# Designing against a methionine: a minibinder for a dioxygenase domain

A methionine side chain is long, flexible and greasy, and one of them sits in a loop at the heart of this site. The target is an Fe2OG dioxygenase domain-containing protein from Dikarya, and the binder is a 63-residue minibinder that lays a helix across that methionine.

Target sequence: MSTTLIDFSETPLSSNYSGFYAKILDDVFSLEECKELAGLVGDWEPAGLSAEGPTQTVHKEFRNSDRCLVFNREVAEMVYQRLRPLVEEIHRIEPTSQFGLIIGKAGRKQGPTYELIGVNERLSFLRYGPGHYFKPHCDGLIELEDNEPKRKSFVTLHLYLNDAGLEGGATRFWTPNKKHFLDVEPKVGRVLVFQQRMLIHSGEEVSQGEKYTMRSDFLFQQTS

Starting binder sequence: MILLAKPEVTLDRKPTDEEIEEYHEKFMEILEKAEEELGGKPDSVVVFEPEPNRVEGNLYLPQ

Backbone model:
């Protein structure tokens, strides 16, 4: 098991993303564990963004991804317990923390403190076949209303469930002007963790095979 | 998909890299406030698009 904290200041993305949070966690889940997680998947349905492209390119863009939502608190808790010791940088985030840009814009001296409390039980399984992709975007910030204080996401986790026979399908971080990028390749048992705020990323086209991932959110609560 | 908010700027020229960075920051701040007002819905995405004479941010919520 190994971890790589991405230092954006030493990449072509430095002017935009220095101080942003992204981390690669390798060999977090075994191949057997990835198969067990994939076994939670029921019926696949077209993902919303991939299903609504322009008419002239619609079928290629509609093969962008399929999705299966699985709500499973026990699995989310297991994932959290596995990942929590590997992401100590985000256990407690203040505006002035090393990775304070997760929760707000640069230069803030005051504001709420957030503590990491879990992984969202809403597990999103994704399947990308040949010709599928996901256009550049930032993940939205979500808020769960079922607790007080409310649980908020700030950080995405992506587990890559396979890599055998797969070509393409990198997760690509982009500068806002789209001139520079940094790729993270699929690797079975790898978890890519990254801040949702302002960090533009895409799922690059799969050219051969199928790419399977499980996505969820790290959840935070404001401390009183 | 539902488009919930779309800050944009129209230019009579291509935006500079510095302008794109400034608009990126400003539009994301606007869109973050919109997300807070709407309660931070699952599967929402933000799309930032610098075009030859236009820069826009888009906050989408899938149906």
């Amino acid at each position: 098991m190994s971890t790589t904290l991405i230092d954006f200041s030493e990449t072509p993305l430095s002017s935009n993303y220095s101080g942003f949070y992204a981390k690669i966690l390798d060999d977090v889940f075994s191949l057997e564990e990835c198969k067990e997680l994939a076994g939670l998947v029921g019926d696949w349905e077209p993902a919303g963004l991939s299903a609504e492209g322009p008419t002239q390119t619609v079928h290629k863009e509609f093969r962008n991804s399929d999705r299966c939502l699985v709500f499973n608190r026990e699995v989310a808790e297991m994932v959290y317990q596995r990942l929590r010791p590997l992401v100590e940088e985000i256990h407690r985030i203040e505006p002035t923390s090393q990775f304070g840009l997760i929760i707000g814009k640069a230069g803030r001296k005051q504001g709420p403190t957030y503590e990491l409390i879990g992984v969202n039980e809403r597990l999103s399984f994704l399947r990308y076949g040949p010709g599928h992709y996901f256009k550049p975007h930032c993940d939205g910030l979500i808020e769960l209303e079922d607790n007080e204080p409310k649980r908020k996401s700030f950080v995405t986790l992506h587990l890559y469930l396979n890599d055998a026979g797969l070509e393409g399908g990198a997760t690509r971080f982009w500068t806002p002007n789209k001139k520079h990028f940094l790729d993270v390749e699929p690797k079975v048992g790898r978890v890519l963790v990254f801040q949702q705020r302002m960090l533009i990323h895409s799922g690059e086209e799969v050219s051969q095979g199928e790419k399977y991932t499980m996505r969820s959110d790290f959840l935070f609560q404001q401390t009183s | 998909m539902i488009l919930l908010a779309k800050p944009e700027v129209t230019l009579d020229r291509k935006p500079t890299d510095e302008e794109i960075e400034e608009y990126h920051e400003k539009f994301m701040e606007i869109l973050e406030k919109a997300e807070e007002e709407l309660g931070g819905k699952p599967d929402s995405v933000v799309v930032f698009e610098p075009e030859p004479n236009r820069v826009e941010g888009n906050l989408y919520l899938p149906q």

The methionine is the target's M198. In the starting design, H24, E25 and M28 on the binder's helix 1 all pack on it. Further along the helix, E29 forms a salt bridge with the target's K105, E32 pairs with R197, and E35 reaches L141. A binder loop (G40 to S44) and strand 2 (V45 to F48) cover the rest, with D43 held between the target's R67 and R122.

Both the structures and the binding outcomes here come from a structure prediction model; nothing was measured in a lab. Each round changes the running best, and edits carry forward only if the new design is predicted to bind better.

## Round 1: E29L + S44D

This pair is predicted to impair binding severely, so the starting design remains the running best. On the helix, E29 forms a salt bridge with the target's K105; L29 has no steady contact with the target. In the loop, D44 keeps the backbone-to-backbone hydrogen bond that S44 makes with G140. The likely reason is the lost charge pair, since leucine cannot answer a lysine's charge, though S44D may contribute.

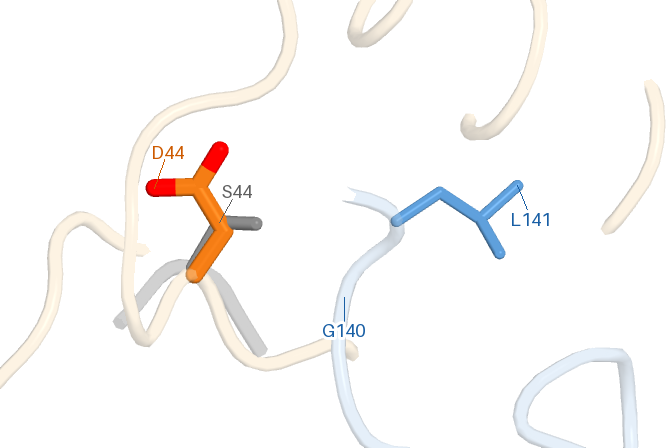
Binder edit S44D, with the old side chain in gray, the new one in orange and target residues G140 and L141 in blue. In every panel, a dashed line is a polar contact in that particular model; some don't hold up in repeat predictions, and the text doesn't count them.

## Round 2: G40N + V45G

The double edit is a far poorer predicted binder, and the running best stands. G40, in the binder's loop, pairs backbone to backbone with the target's E143. V45, at the start of strand 2, packs on L49 and H137. With both changed, the model no longer settles on a binding pose. Glycine at 45 has no side chain to fill the space valine occupied, which may be part of the problem, but the round cannot separate the two edits.

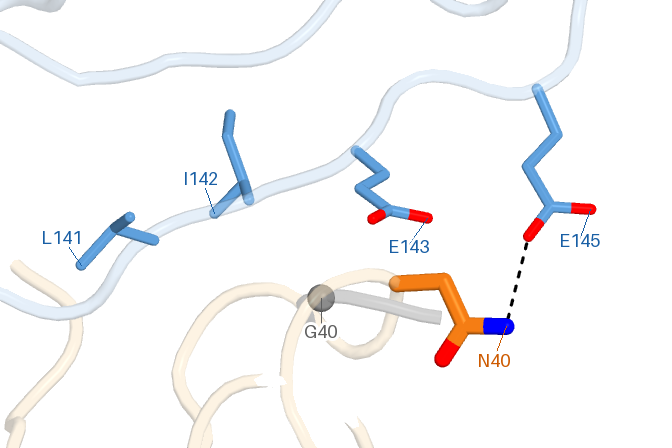
Binder edit G40N beside target residues L141, I142, E143 and E145.

## Round 3: I20R + S44E

Together these are computed to be strongly unfavorable, and nothing carries forward. I20 sits on the helix and packs on the target's P176 and N177, while S44 holds its loop against G140 through the backbone. The variant has no reliable pose. One plausible cause is that arginine puts a charge where a greasy side chain had been resting on a proline; S44E could also be responsible.

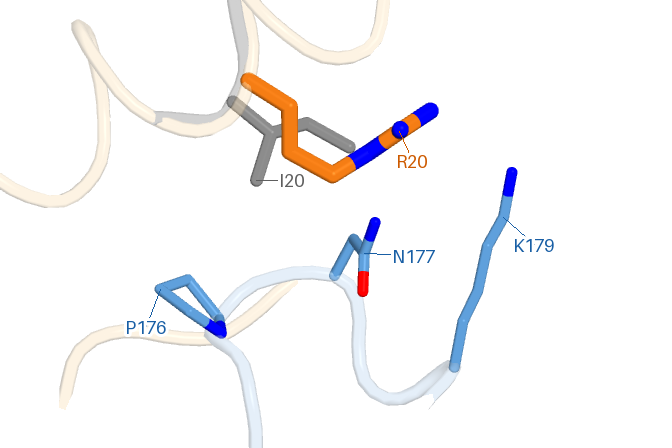
Binder edit I20R, laid onto the earlier design's pose, near target residues P176, N177 and K179.

## Round 4: D17G + E35Y

This combination is expected to reduce affinity by a wide margin, leaving the running best unchanged. The edits fall at opposite ends of the helix's contact surface. D17 hydrogen-bonds to the target's N177 and forms a salt bridge with K179; E35 packs on G140 and L141, and its side chain hydrogen-bonds to L141's backbone. The model cannot place the variant with confidence. Glycine has no side chain with which to pair with K179, a probable loss, while the effect of tyrosine at 35 stays unresolved.

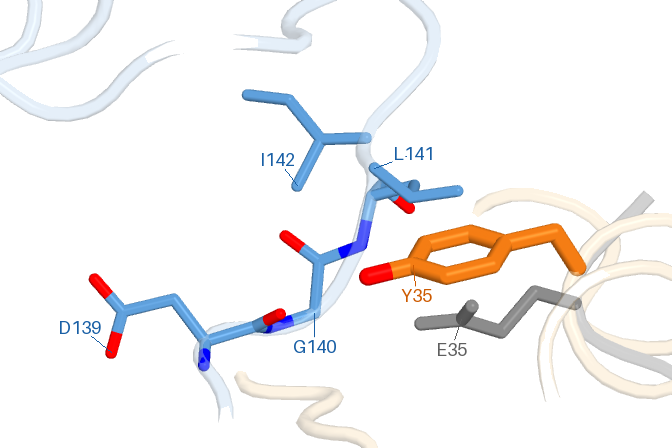
Binder edit E35Y, laid onto the earlier design's pose, near target residues D139, G140, L141 and I142.

## Round 5: K41E + F48Y

The pair is predicted to be much worse for binding, and the running best holds. K41, in the loop, only grazes the target's L141 and I142. F48, on strand 2, does more: its ring packs on P176 and I200, and its backbone hydrogen-bonds to K178. Once both are changed, the predicted placement becomes unreliable. Tyrosine adds a polar hydroxyl to a ring in greasy surroundings, which may hurt, but K41E also reverses a charge.

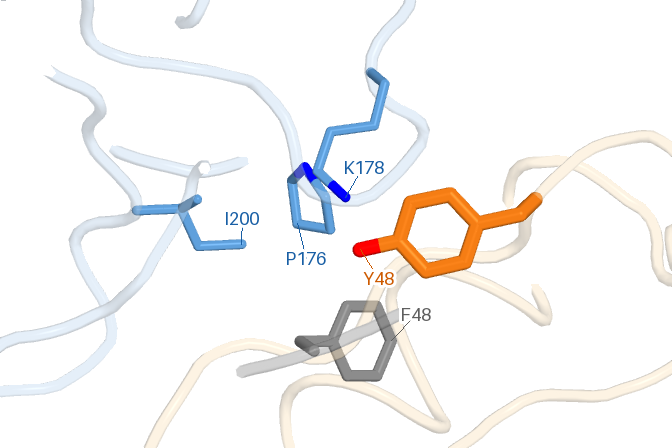
Binder edit F48Y, laid onto the earlier design's pose, near target residues P176, K178 and I200.

## Round 6: M28N + E29D

These helix edits make a far poorer predicted binder, so neither is kept. The direct contacts look deceptively healthy: N28 still packs on the target's M198, as M28 did, and D29 keeps the salt bridge with K105. Yet the whole pose shifts, and E35 no longer packs on G140 and L141. Asparagine is smaller and more polar than methionine, so it probably makes a weaker partner for M198. Aspartate's shorter side chain may matter too.

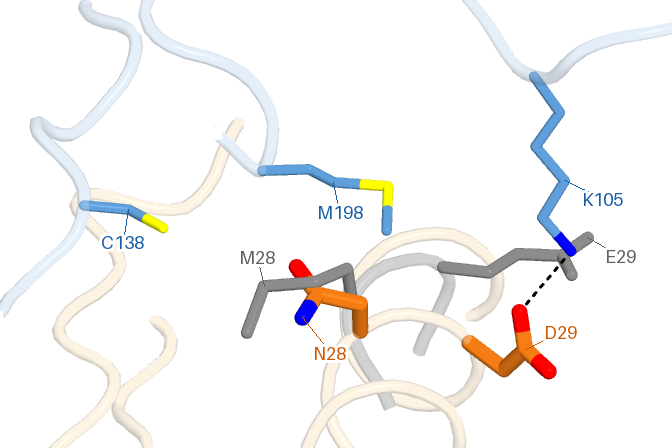
Binder edits M28N and E29D beside target residues K105, C138 and M198.

## Round 7: M1N + D43Q

Here the edits are computed to be highly unfavorable, and the running best is unchanged. M1, at the binder's start, has no steady contact with the target. D43, in the loop, forms salt bridges with both R67 and R122. The variant yields no dependable pose. Glutamine is neutral and cannot supply the negative charge that those arginines were paired with, so D43Q is the more likely culprit, although the edits were not tested apart.

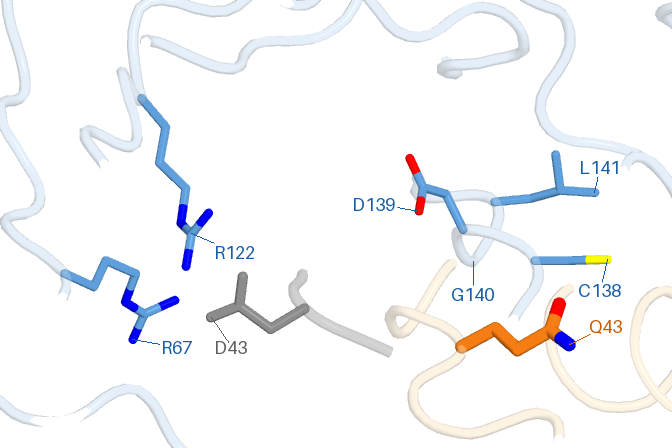
Binder edit D43Q, laid onto the earlier design's pose, near target residues R67, R122, C138, D139, G140 and L141.

## Round 8: E35L + K41E

This pair is expected to weaken affinity greatly, and the running best stays. L35 still packs on the target's L141, but it loses the packing on G140 and the hydrogen bond to L141's backbone. E41 gains a salt bridge with R122, where K41 had only light contact with L141 and I142. The pose shifts as well. Leucine's side chain cannot hydrogen-bond, a likely cost that the new charge pair does not make up for.

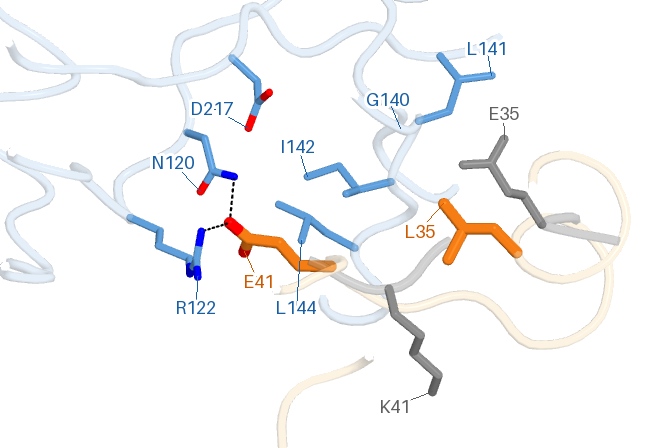
Binder edits E35L and K41E beside target residues N120, R122, G140, L141, I142, L144 and D217.

## Round 9: K41M + V45Y

The two edits are predicted to impair binding badly, and neither carries forward. M41 touches L141 and I142 as lightly as K41 did. Y45 trades V45's contact with L49 for packing on F62 and F134, while keeping H137. Elsewhere, E35 loses its packing on G140, and G40 loses its backbone pairing with E143. Tyrosine is much bulkier than valine, so it may gain aromatic neighbors at the expense of the surrounding fit.

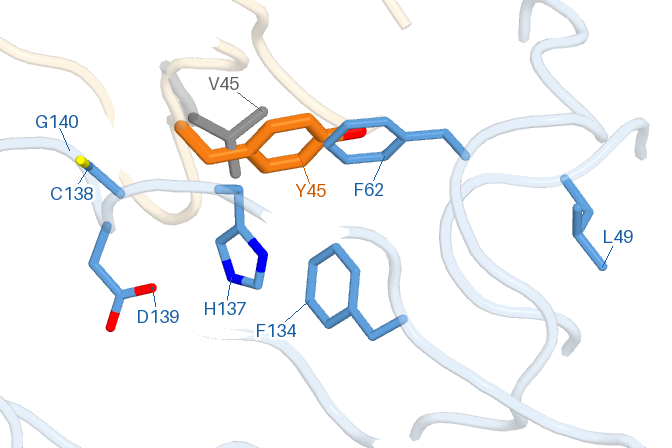
Binder edit V45Y beside target residues L49, F62, F134, H137, C138, D139 and G140.

## Round 10: E35Q + G39K

As a pair, these are a much poorer predicted binder, and the running best remains. E35 packs on G140 and L141 and hydrogen-bonds to L141's backbone; G39, where the helix gives way to the loop, makes only slight contact with E143. The model finds no trustworthy pose for the variant. Lysine's positive charge might have been expected to suit E143, so the contacts offer no clear explanation.

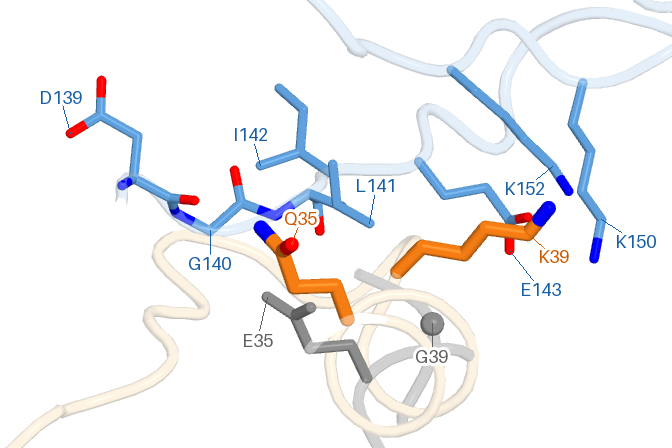
Binder edits E35Q and G39K, laid onto the earlier design's pose, near target residues D139, G140, L141, I142, E143, K150 and K152.

## Round 11: M1A + E25Q

The outcome is computed to be strongly unfavorable, so the starting design is still the running best. M1 has no steady target contact, and E25 packs on the target's M198 from the helix. The predicted pose becomes uncertain. Glutamine is close to glutamate in size but lacks its charge, and nothing in the listed contacts shows E25's charge being used. The size of the drop is unexplained.

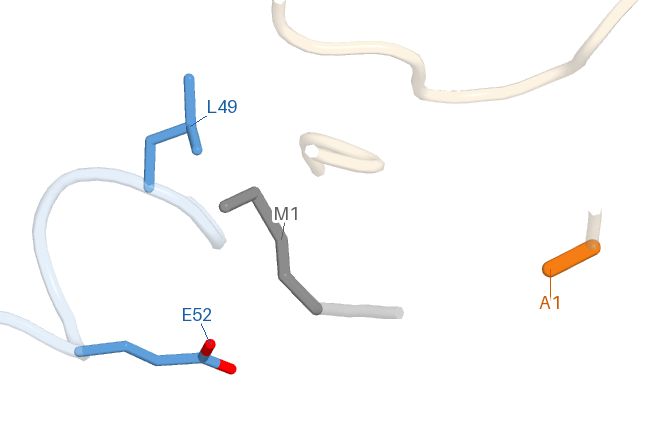
Binder edit M1A, laid onto the earlier design's pose, near target residues L49 and E52.

## Round 12: P15L + H24Y

This pair is predicted to improve binding, and both edits carry forward into a new running best. L15, like P15, has no steady contact with the target. Y24 keeps everything H24 had: packing on P176, M198 and I200, and a side-chain hydrogen bond to M198's backbone. P50 now packs on N177 and K178, while D17's hydrogen bond to N177, I20's packing on P176 and F48's packing on I200 disappear. Tyrosine's larger aromatic ring probably suits this greasy patch, though P15L is not ruled out as a contributor.

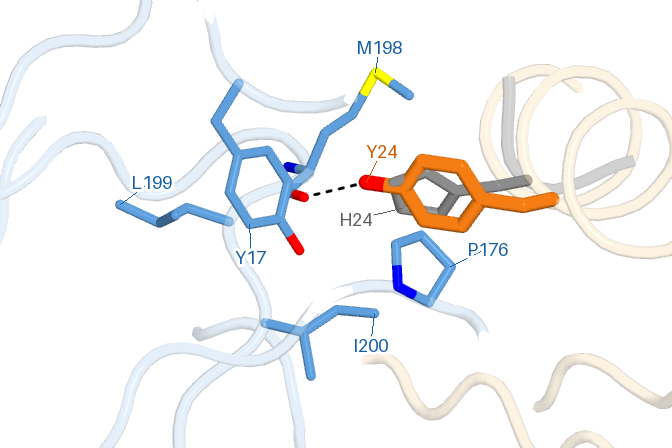
Binder edit H24Y beside target residues Y17, P176, M198, L199 and I200.

## Round 13: D17E + G40D

Against the new running best, these edits are expected to reduce affinity sharply, and they are dropped. E17 keeps D17's salt bridge with K179 and adds packing on K179 and N177, plus a hydrogen bond to N177. D40 keeps the backbone pairing with E143 and adds packing on L144. The only listed loss is E35's packing on L141. These contacts do not account for such a large drop. One possibility is that D40 places a negative charge near the target's own E143.

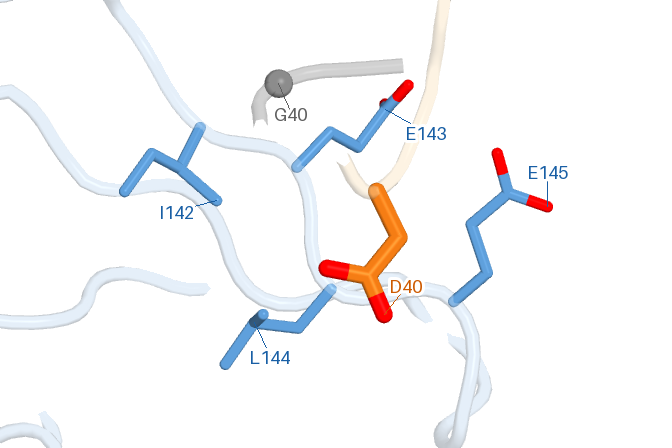
Binder edit G40D, with the old binder laid onto the new pose, near target residues I142, E143, L144 and E145.

## Round 14: P7V + E35Q

The double edit is a better predicted binder, and it becomes the running best. P7 has no steady contact with the target, and neither does V7. Q35 gives up E35's packing on G140 and L141 but keeps the hydrogen bond to L141's backbone. That bond needs a polar side chain, not a charged one, which may be why glutamine serves here. P7V could still help in ways the contacts do not show.

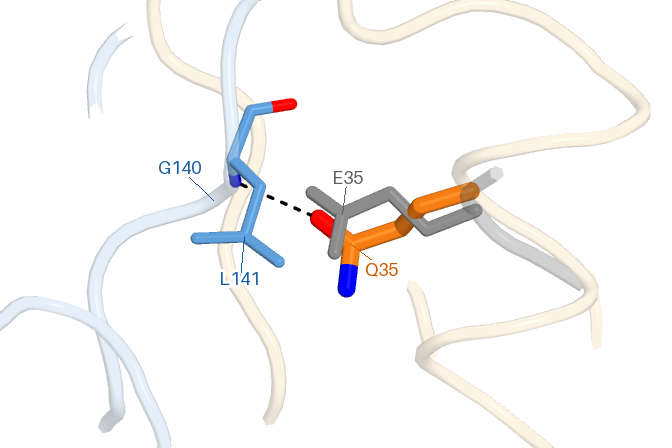
Binder edit E35Q beside target residues G140 and L141.

## Round 15: P42D + P50M

This pair is predicted to bind less well, so the running best is kept. P42, in the loop, packs on the target's R122 and I142; D42 only brushes I142. On strand 2, M50 packs on N177 and K178 just as P50 did. The visible loss is therefore at 42, where aspartate's polar, charged side chain is probably a poor match for I142.

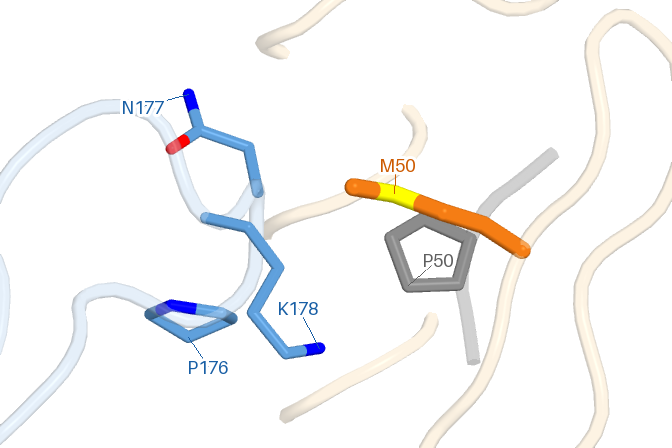
Binder edit P50M beside target residues P176, N177 and K178.

## The final design

The best design overall is the one from round 14. It carries P7V, P15L, H24Y and E35Q, and it is predicted to bind far better than the start.

Final binder sequence: MILLAKVEVTLDRKLTDEEIEEYYEKFMEILEKAQEELGGKPDSVVVFEPEPNRVEGNLYLPQ

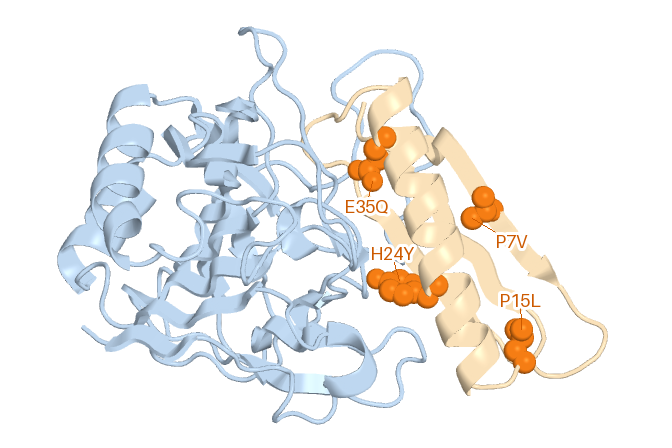
The whole final complex, with the target in pale blue, the binder in pale orange and the side chains that differ from the start as orange spheres.

## What this target wants from a binder

The predictions favor a helix with a greasy, aromatic middle over M198. Tyrosine at 24 covers P176, M198 and I200 while hydrogen-bonding to M198's backbone, and methionine at 28 supports it. Asparagine at 28 did poorly, though alongside E29D.

Around that center, the target is rich in positive charge, and the binder should answer with acids: D17 for K179, E29 for K105, E32 for R197, and D43 for R67 and R122. Exact length may matter, since D17E and E29D kept their salt bridges yet belonged to pairs that fared far worse. At 35, the need appears to be a polar side chain that reaches L141's backbone. Glutamine did this in the final design, while the pairs with leucine or tyrosine there failed badly.

The loop and strand look intolerant of change. The predictions favor glycine at 40, proline at 42, serine at 44, valine at 45 and phenylalanine at 48. What to avoid, with the caution that every edit was tested in a pair, is a charge at 20 or 44, a neutral side chain at 43, and either glycine or a bulky ring at 45. New contacts alone are not a safe guide: several variants gained them and were still predicted to bind much worse.